User: A leucine in a loop of the target, a PTS EIIB type-1 domain-containing protein from Bacillota, lies against two helices of this minibinder.

Target: MFRFLILKLGLETPGREADDAESKLYSKQEFREKQAAKGENKYVIVAAAYLEGLGGKENIIDVTNCATRLRVSVKDVSLVKPDGFFKEKGAHGLVKNGTALQIIVGLTVPKVREEFEKLVR

Starting binder: SNNREAKKARLKAYATAKVKAKVAAKAAAGGDDDDVEERMQAILDEVYEYIDDQVDENPDIEDEEILRPIDEYLSL

What holds the pair together?

Expert: All structures and outcomes here are computed, with each change in binding reflecting how a structure prediction rates the interface. The leucine is the target's Leu107, surrounded by the binder's Glu46, Val47 and Tyr50 from helix 2 and Ile70 and Tyr73 from helix 3. Nearby, the binder's Asp53, Pro69, Glu72 and Leu76 meet the target's Lys111, Ala67, Thr68 and His92, respectively.

User: What happens with K8V, D53Q and E72N together?

Expert: Predicted binding is greatly reduced. The variant cannot be placed reliably. Binder Lys8 has no lasting contact, but Asp53 forms a salt bridge with target Lys111, and Glu72 hydrogen-bonds to target Thr68. Losing either could matter, though the substitutions cannot be separated.

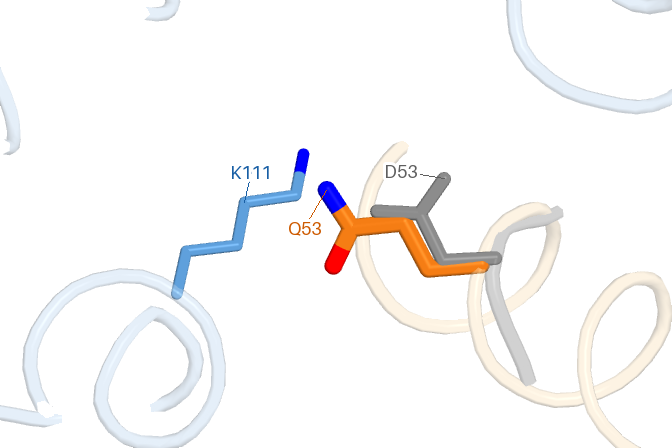
D53Q overlaid near target Lys111, with the old side chain gray, the new one orange and the target blue. Only one of the repeated predictions is pictured each time, with dashes for its possible hydrogen bonds; the text counts only contacts that most of the models share.

User: And E72A alone?

Expert: It is predicted to weaken binding. Alanine cannot make the hydrogen bond and only grazes target Ala67 and Thr68. The binder shifts, and its Pro69 leaves Ala67, suggesting that the glutamate helps position helix 3.

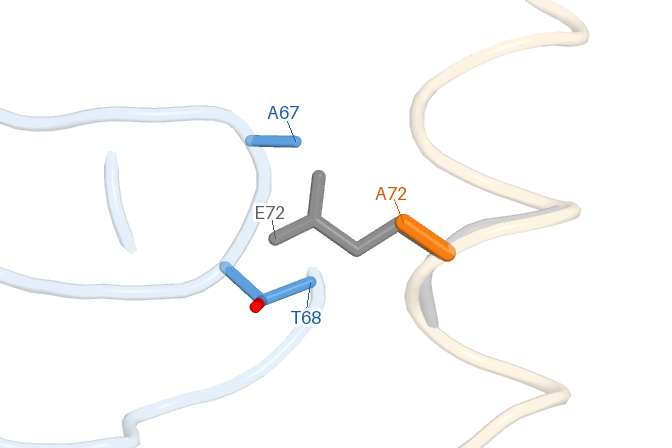
E72A beside target Ala67 and Thr68.

User: What about E57R, in helix 2?

Expert: Predicted binding is improved, making this variant the incumbent, the design to beat. The glutamate has no steady partner, whereas arginine forms a salt bridge with target Glu114. Opposite charges probably suit this helical edge of the site.

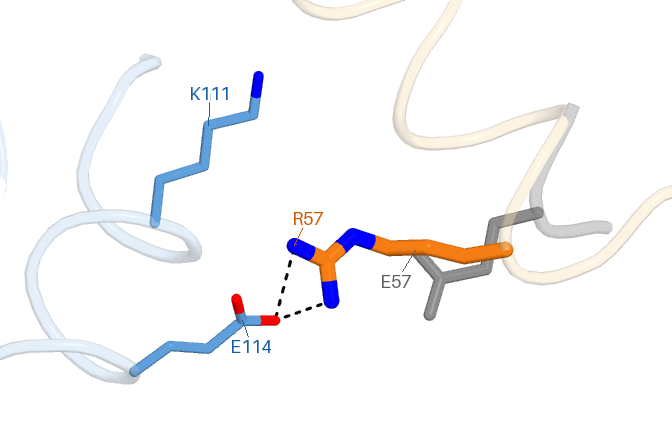
E57R with target Lys111 and Glu114.

User: How does E46D compare?

Expert: It is predicted to be strongly deleterious. Binder Glu46 rests against target Leu107 and Thr108 and hydrogen-bonds to the leucine's backbone. Aspartate, one carbon shorter, hardly reaches Leu107, so lost packing is a plausible cause. A salt bridge from binder Glu49 to target Lys111 also disappears.

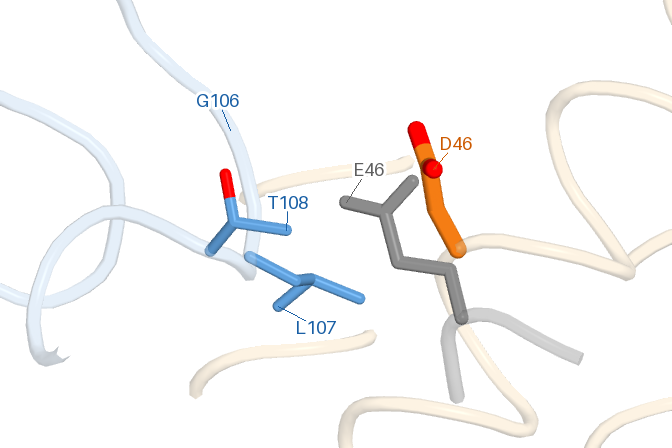
E46D beside target Gly106, Leu107 and Thr108.

User: And E46R?

Expert: Predicted binding is reduced. Arginine still lies against target Leu107 and Thr108, but the backbone hydrogen bond goes and the binder moves. Its long, charged side chain may fit awkwardly here.

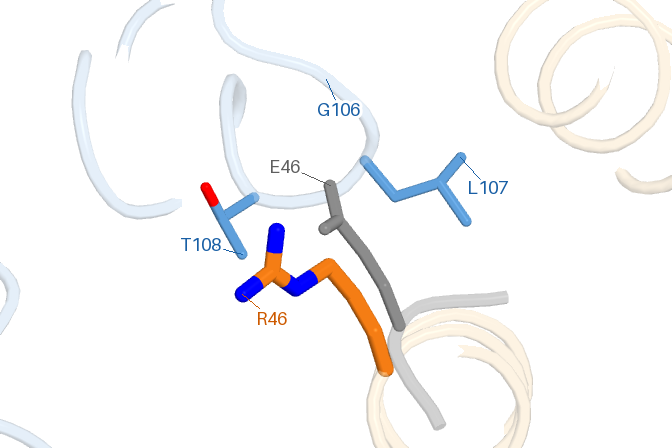
E46R beside target Gly106, Leu107 and Thr108.

User: What does R57K do?

Expert: Predicted binding is essentially unchanged, and Arg57 stays. Lysine makes no steady contact with target Glu114, but binder Asp53 regains its salt bridge with target Lys111, which may compensate.

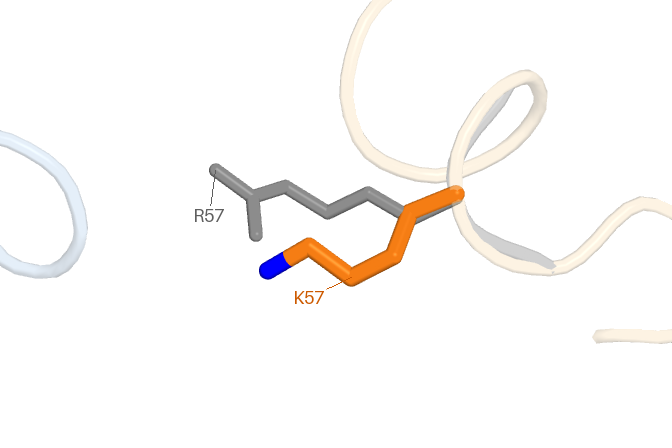
R57K, with no target residue near enough to draw.

User: Suppose Y50W, D53Q and E72Q come together.

Expert: The combination is predicted to weaken binding sharply. No dependable pose emerges. It enlarges the ring against target Leu107 and neutralizes the acids facing target Lys111 and Thr68, and any of these could be responsible.

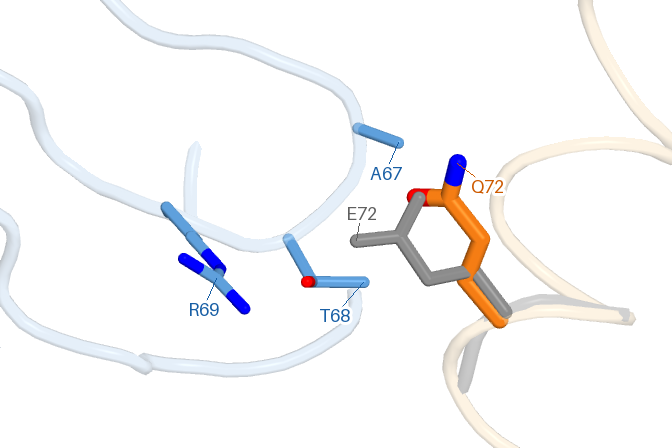
E72Q overlaid near target Ala67, Thr68 and Arg69.

User: What about E46I?

Expert: It is predicted to be beneficial, and joins Arg57 in the incumbent. Isoleucine gives up the backbone hydrogen bond and the contact with target Thr108, keeping only Leu107. That bond is evidently dispensable, and a hydrophobic neighbor seems to suit the leucine better than the charged ones do.

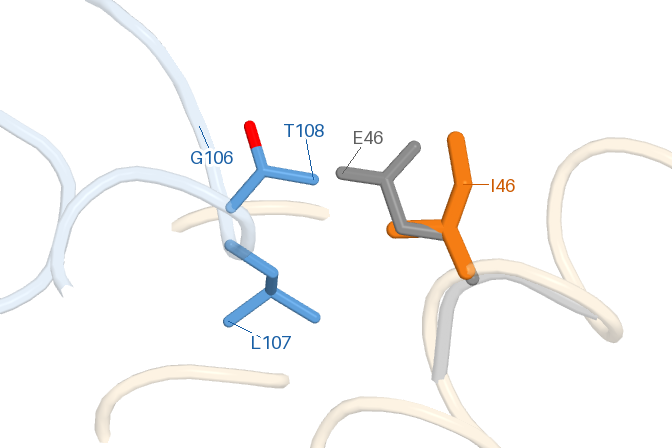
E46I beside target Gly106, Leu107 and Thr108.

User: And E49Y, one turn along helix 2?

Expert: Predicted binding falls steeply. Binder Glu49 hydrogen-bonds to target Tyr43, while the new ring leans on target Lys111 instead. The pose changes, bringing binder Leu76 against target Thr68. The ring's bulk may be displacing the helix.

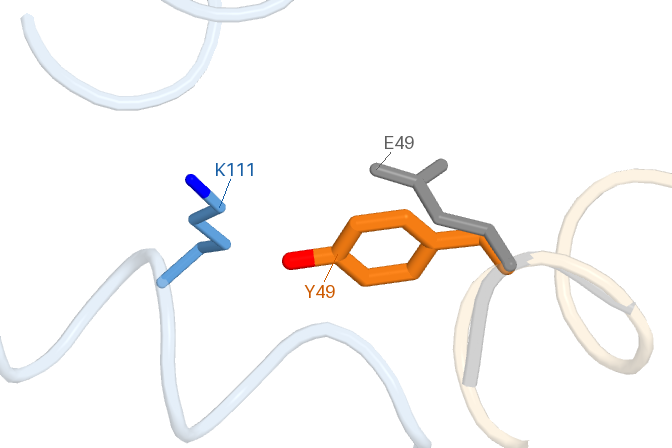
E49Y near target Lys111.

User: How does Y73M fare?

Expert: It is predicted to be highly deleterious. Binder Tyr73 covers target Gly106 and Leu107, and with methionine the placement becomes uncertain. Glycine leaves the backbone accessible, and a flat ring probably covers it better than a flexible chain.

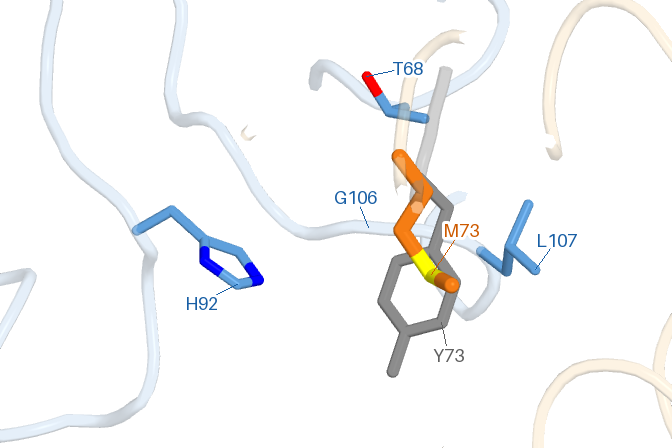
Y73M with target Thr68, His92, Gly106 and Leu107.

User: What about P69A, also in helix 3?

Expert: This is predicted to strengthen binding, so the incumbent takes Ala69. Proline sits against target Ala67, whereas alanine just brushes Ala67, Thr68 and Leu107. Binder Glu49 gains contact with target Lys111, and binder Val47 leaves Leu107. These contacts offer no clear explanation, though alanine generally suits a helix better than proline.

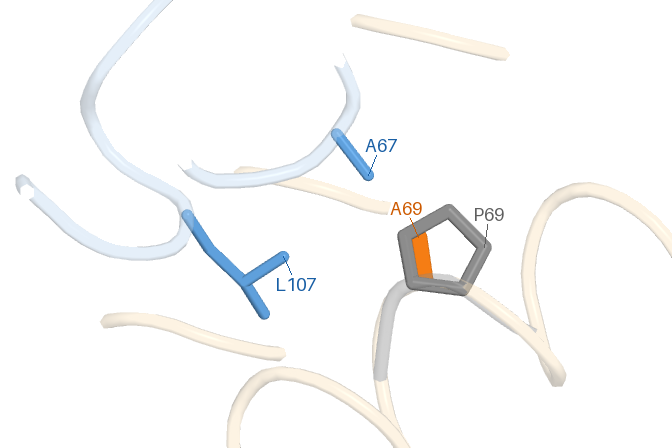
P69A near target Ala67 and Leu107.

User: And E5R, E49D and I70V together?

Expert: Predicted binding is improved, and all three are carried forward. Position 5, in binder helix 1, has no steady target contact either way, and Val70 skims target Leu107 as isoleucine does. Asp49 drops the glutamate's hydrogen bond to target Tyr43 and salt bridge with Lys111. The contacts do not account for the gain, and no single substitution can be credited.

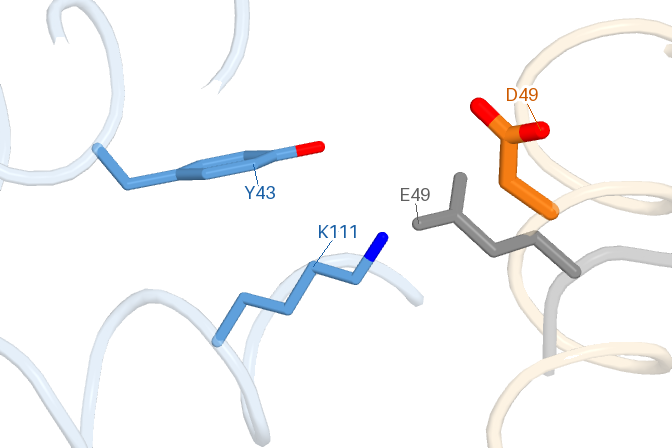
E49D with target Tyr43 and Lys111.

User: What does E72D do?

Expert: It is predicted to weaken binding. Aspartate keeps the charge but loses the hydrogen bond to target Thr68, making only glancing contact there and at Ala67. Binder Ile46 gains contact with target Leu107, but the shorter reach at 72 seems to matter more.

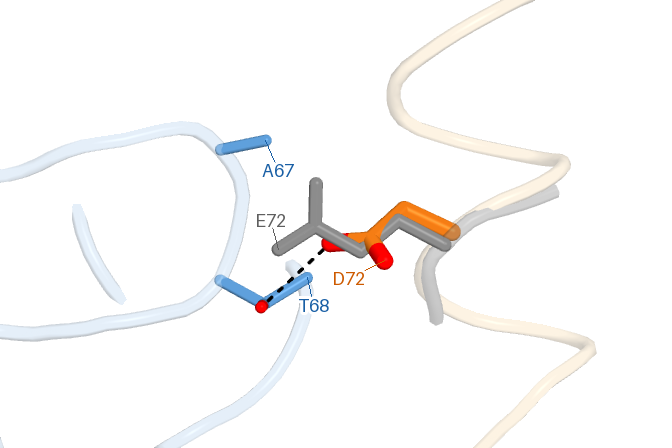
E72D beside target Ala67 and Thr68.

User: How about Y50N, R57A and E72Q?

Expert: Predicted binding is much reduced. The binder has no trustworthy placement. The variant removes the ring against target Leu107, the charge paired with Glu114 and the acid at Thr68, so the blame cannot be divided.

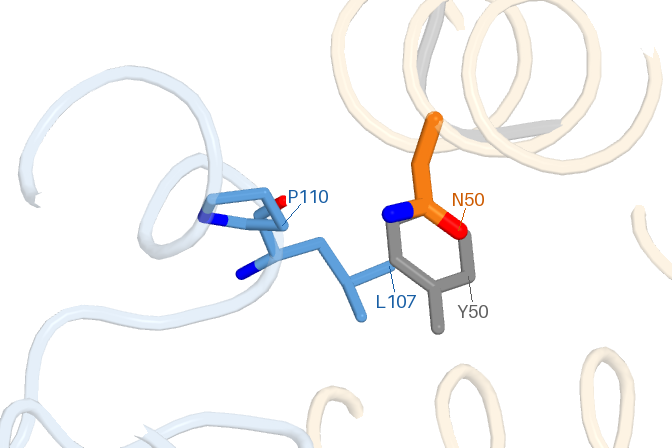
Y50N overlaid near target Leu107 and Pro110.

User: And R57E, A69E and L76N?

Expert: Together they are predicted to be severely deleterious. The pose is unresolved. Position 57 again offers an acid to target Glu114, and position 69 brings a charge near target Leu107. A polar residue also replaces binder Leu76, which nestles against target Thr68, His92 and Ile104. Each could contribute.

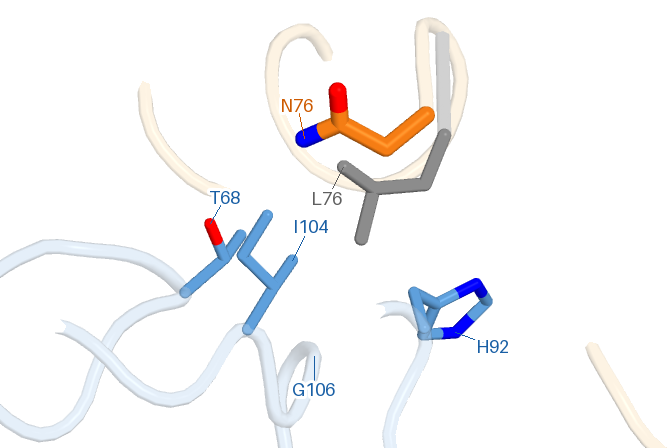
L76N overlaid near target Thr68, His92, Ile104 and Gly106.

User: What happens with A69F?

Expert: Predicted binding drops markedly. Alanine lightly touches target Ala67, Thr68 and Leu107, but phenylalanine yields no reliable arrangement. The space between these target loops is probably too tight for so large a ring.

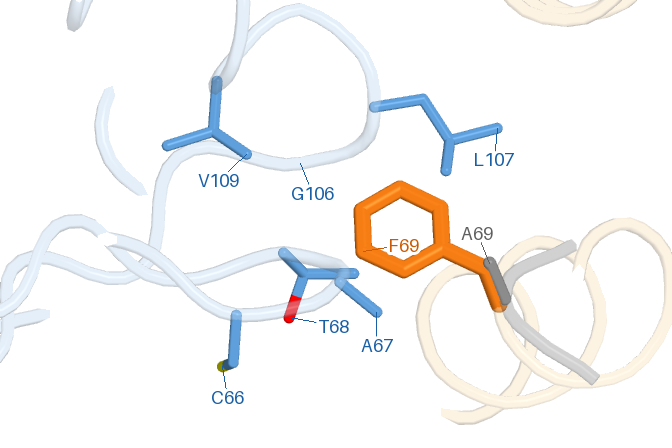
A69F overlaid among target Cys66, Ala67, Thr68, Gly106, Leu107 and Val109.

User: And E72H?

Expert: It is predicted to weaken binding greatly. Histidine both touches and hydrogen-bonds to target Thr68, as glutamate does, so the contacts leave the loss unexplained. Glutamate's charge and length may be needed together.

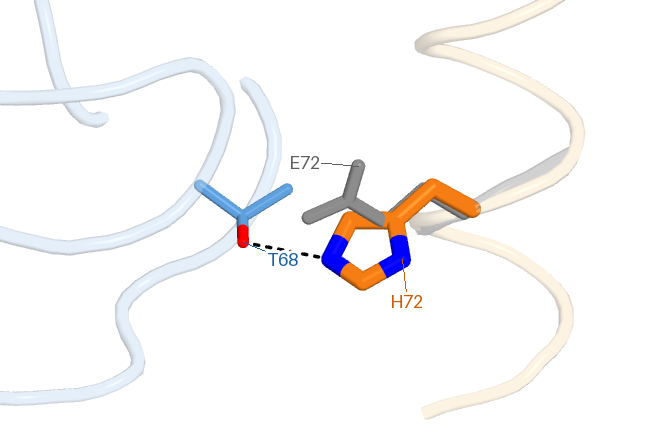
E72H beside target Thr68.

User: What about Y50E, D53I and R57H?

Expert: Predicted binding is heavily reduced. No convincing pose is found. An acid replaces the ring against target Leu107, a hydrophobic residue replaces the acid by Lys111, and a shorter, mostly neutral one replaces Glu114's partner. Their separate effects are unknown.

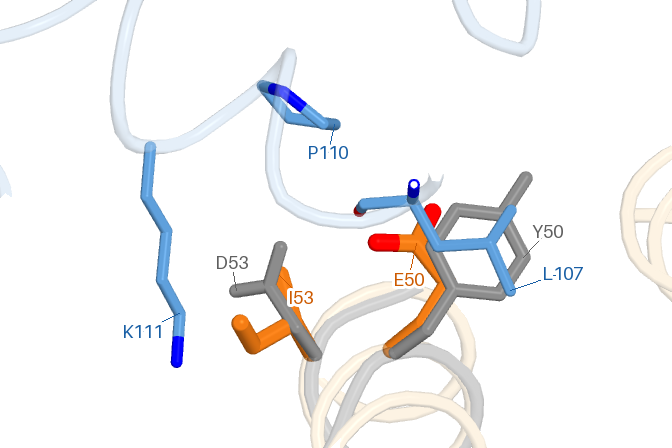
Y50E and D53I overlaid near target Leu107, Pro110 and Lys111.

User: Which design comes out best?

Expert: The incumbent carrying E5R, E46I, E49D, E57R, P69A and I70V. Its predicted binding is far stronger than the starting binder's, and its interface is modelled with confidence.

Final binder: SNNRRAKKARLKAYATAKVKAKVAAKAAAGGDDDDVEERMQAILDIVYDYIDDQVDRNPDIEDEEILRAVDEYLSL

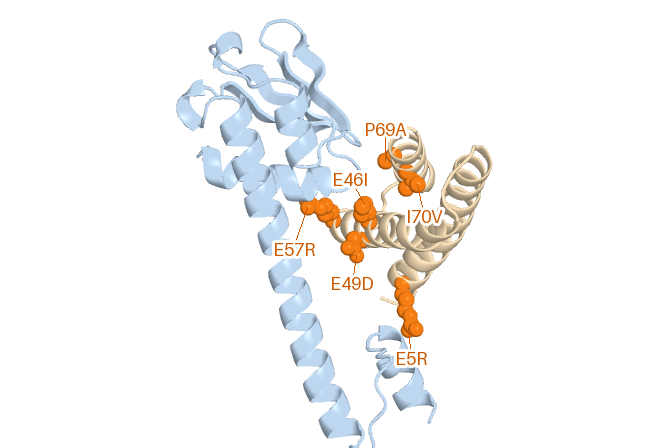
The final complex, with the target pale blue, the binder pale orange and the changed side chains as orange spheres.

User: So what does this target want from a binder?

Expert: The predictions favor hydrophobic cover for the target's Gly106 and Leu107, supplied by the binder's Tyr50 and Tyr73. They also favor isoleucine at binder position 46, although it makes no steady contact in the final model. Around that center, binder Glu72 hydrogen-bonds to target Thr68, and binder Leu76 fits against target Thr68, His92 and Ile104. Along the target's helix, binder Asp53 meets Lys111 and binder Arg57 pairs with Glu114, with lysine about as good at 57. Positions 50, 53 and 76 change only in combinations, so their individual needs are less certain.

On the binder, the predictions favor keeping position 69 small and avoiding aspartate or arginine at 46, tyrosine at 49, methionine at 73, and alanine, aspartate or histidine in place of Glu72.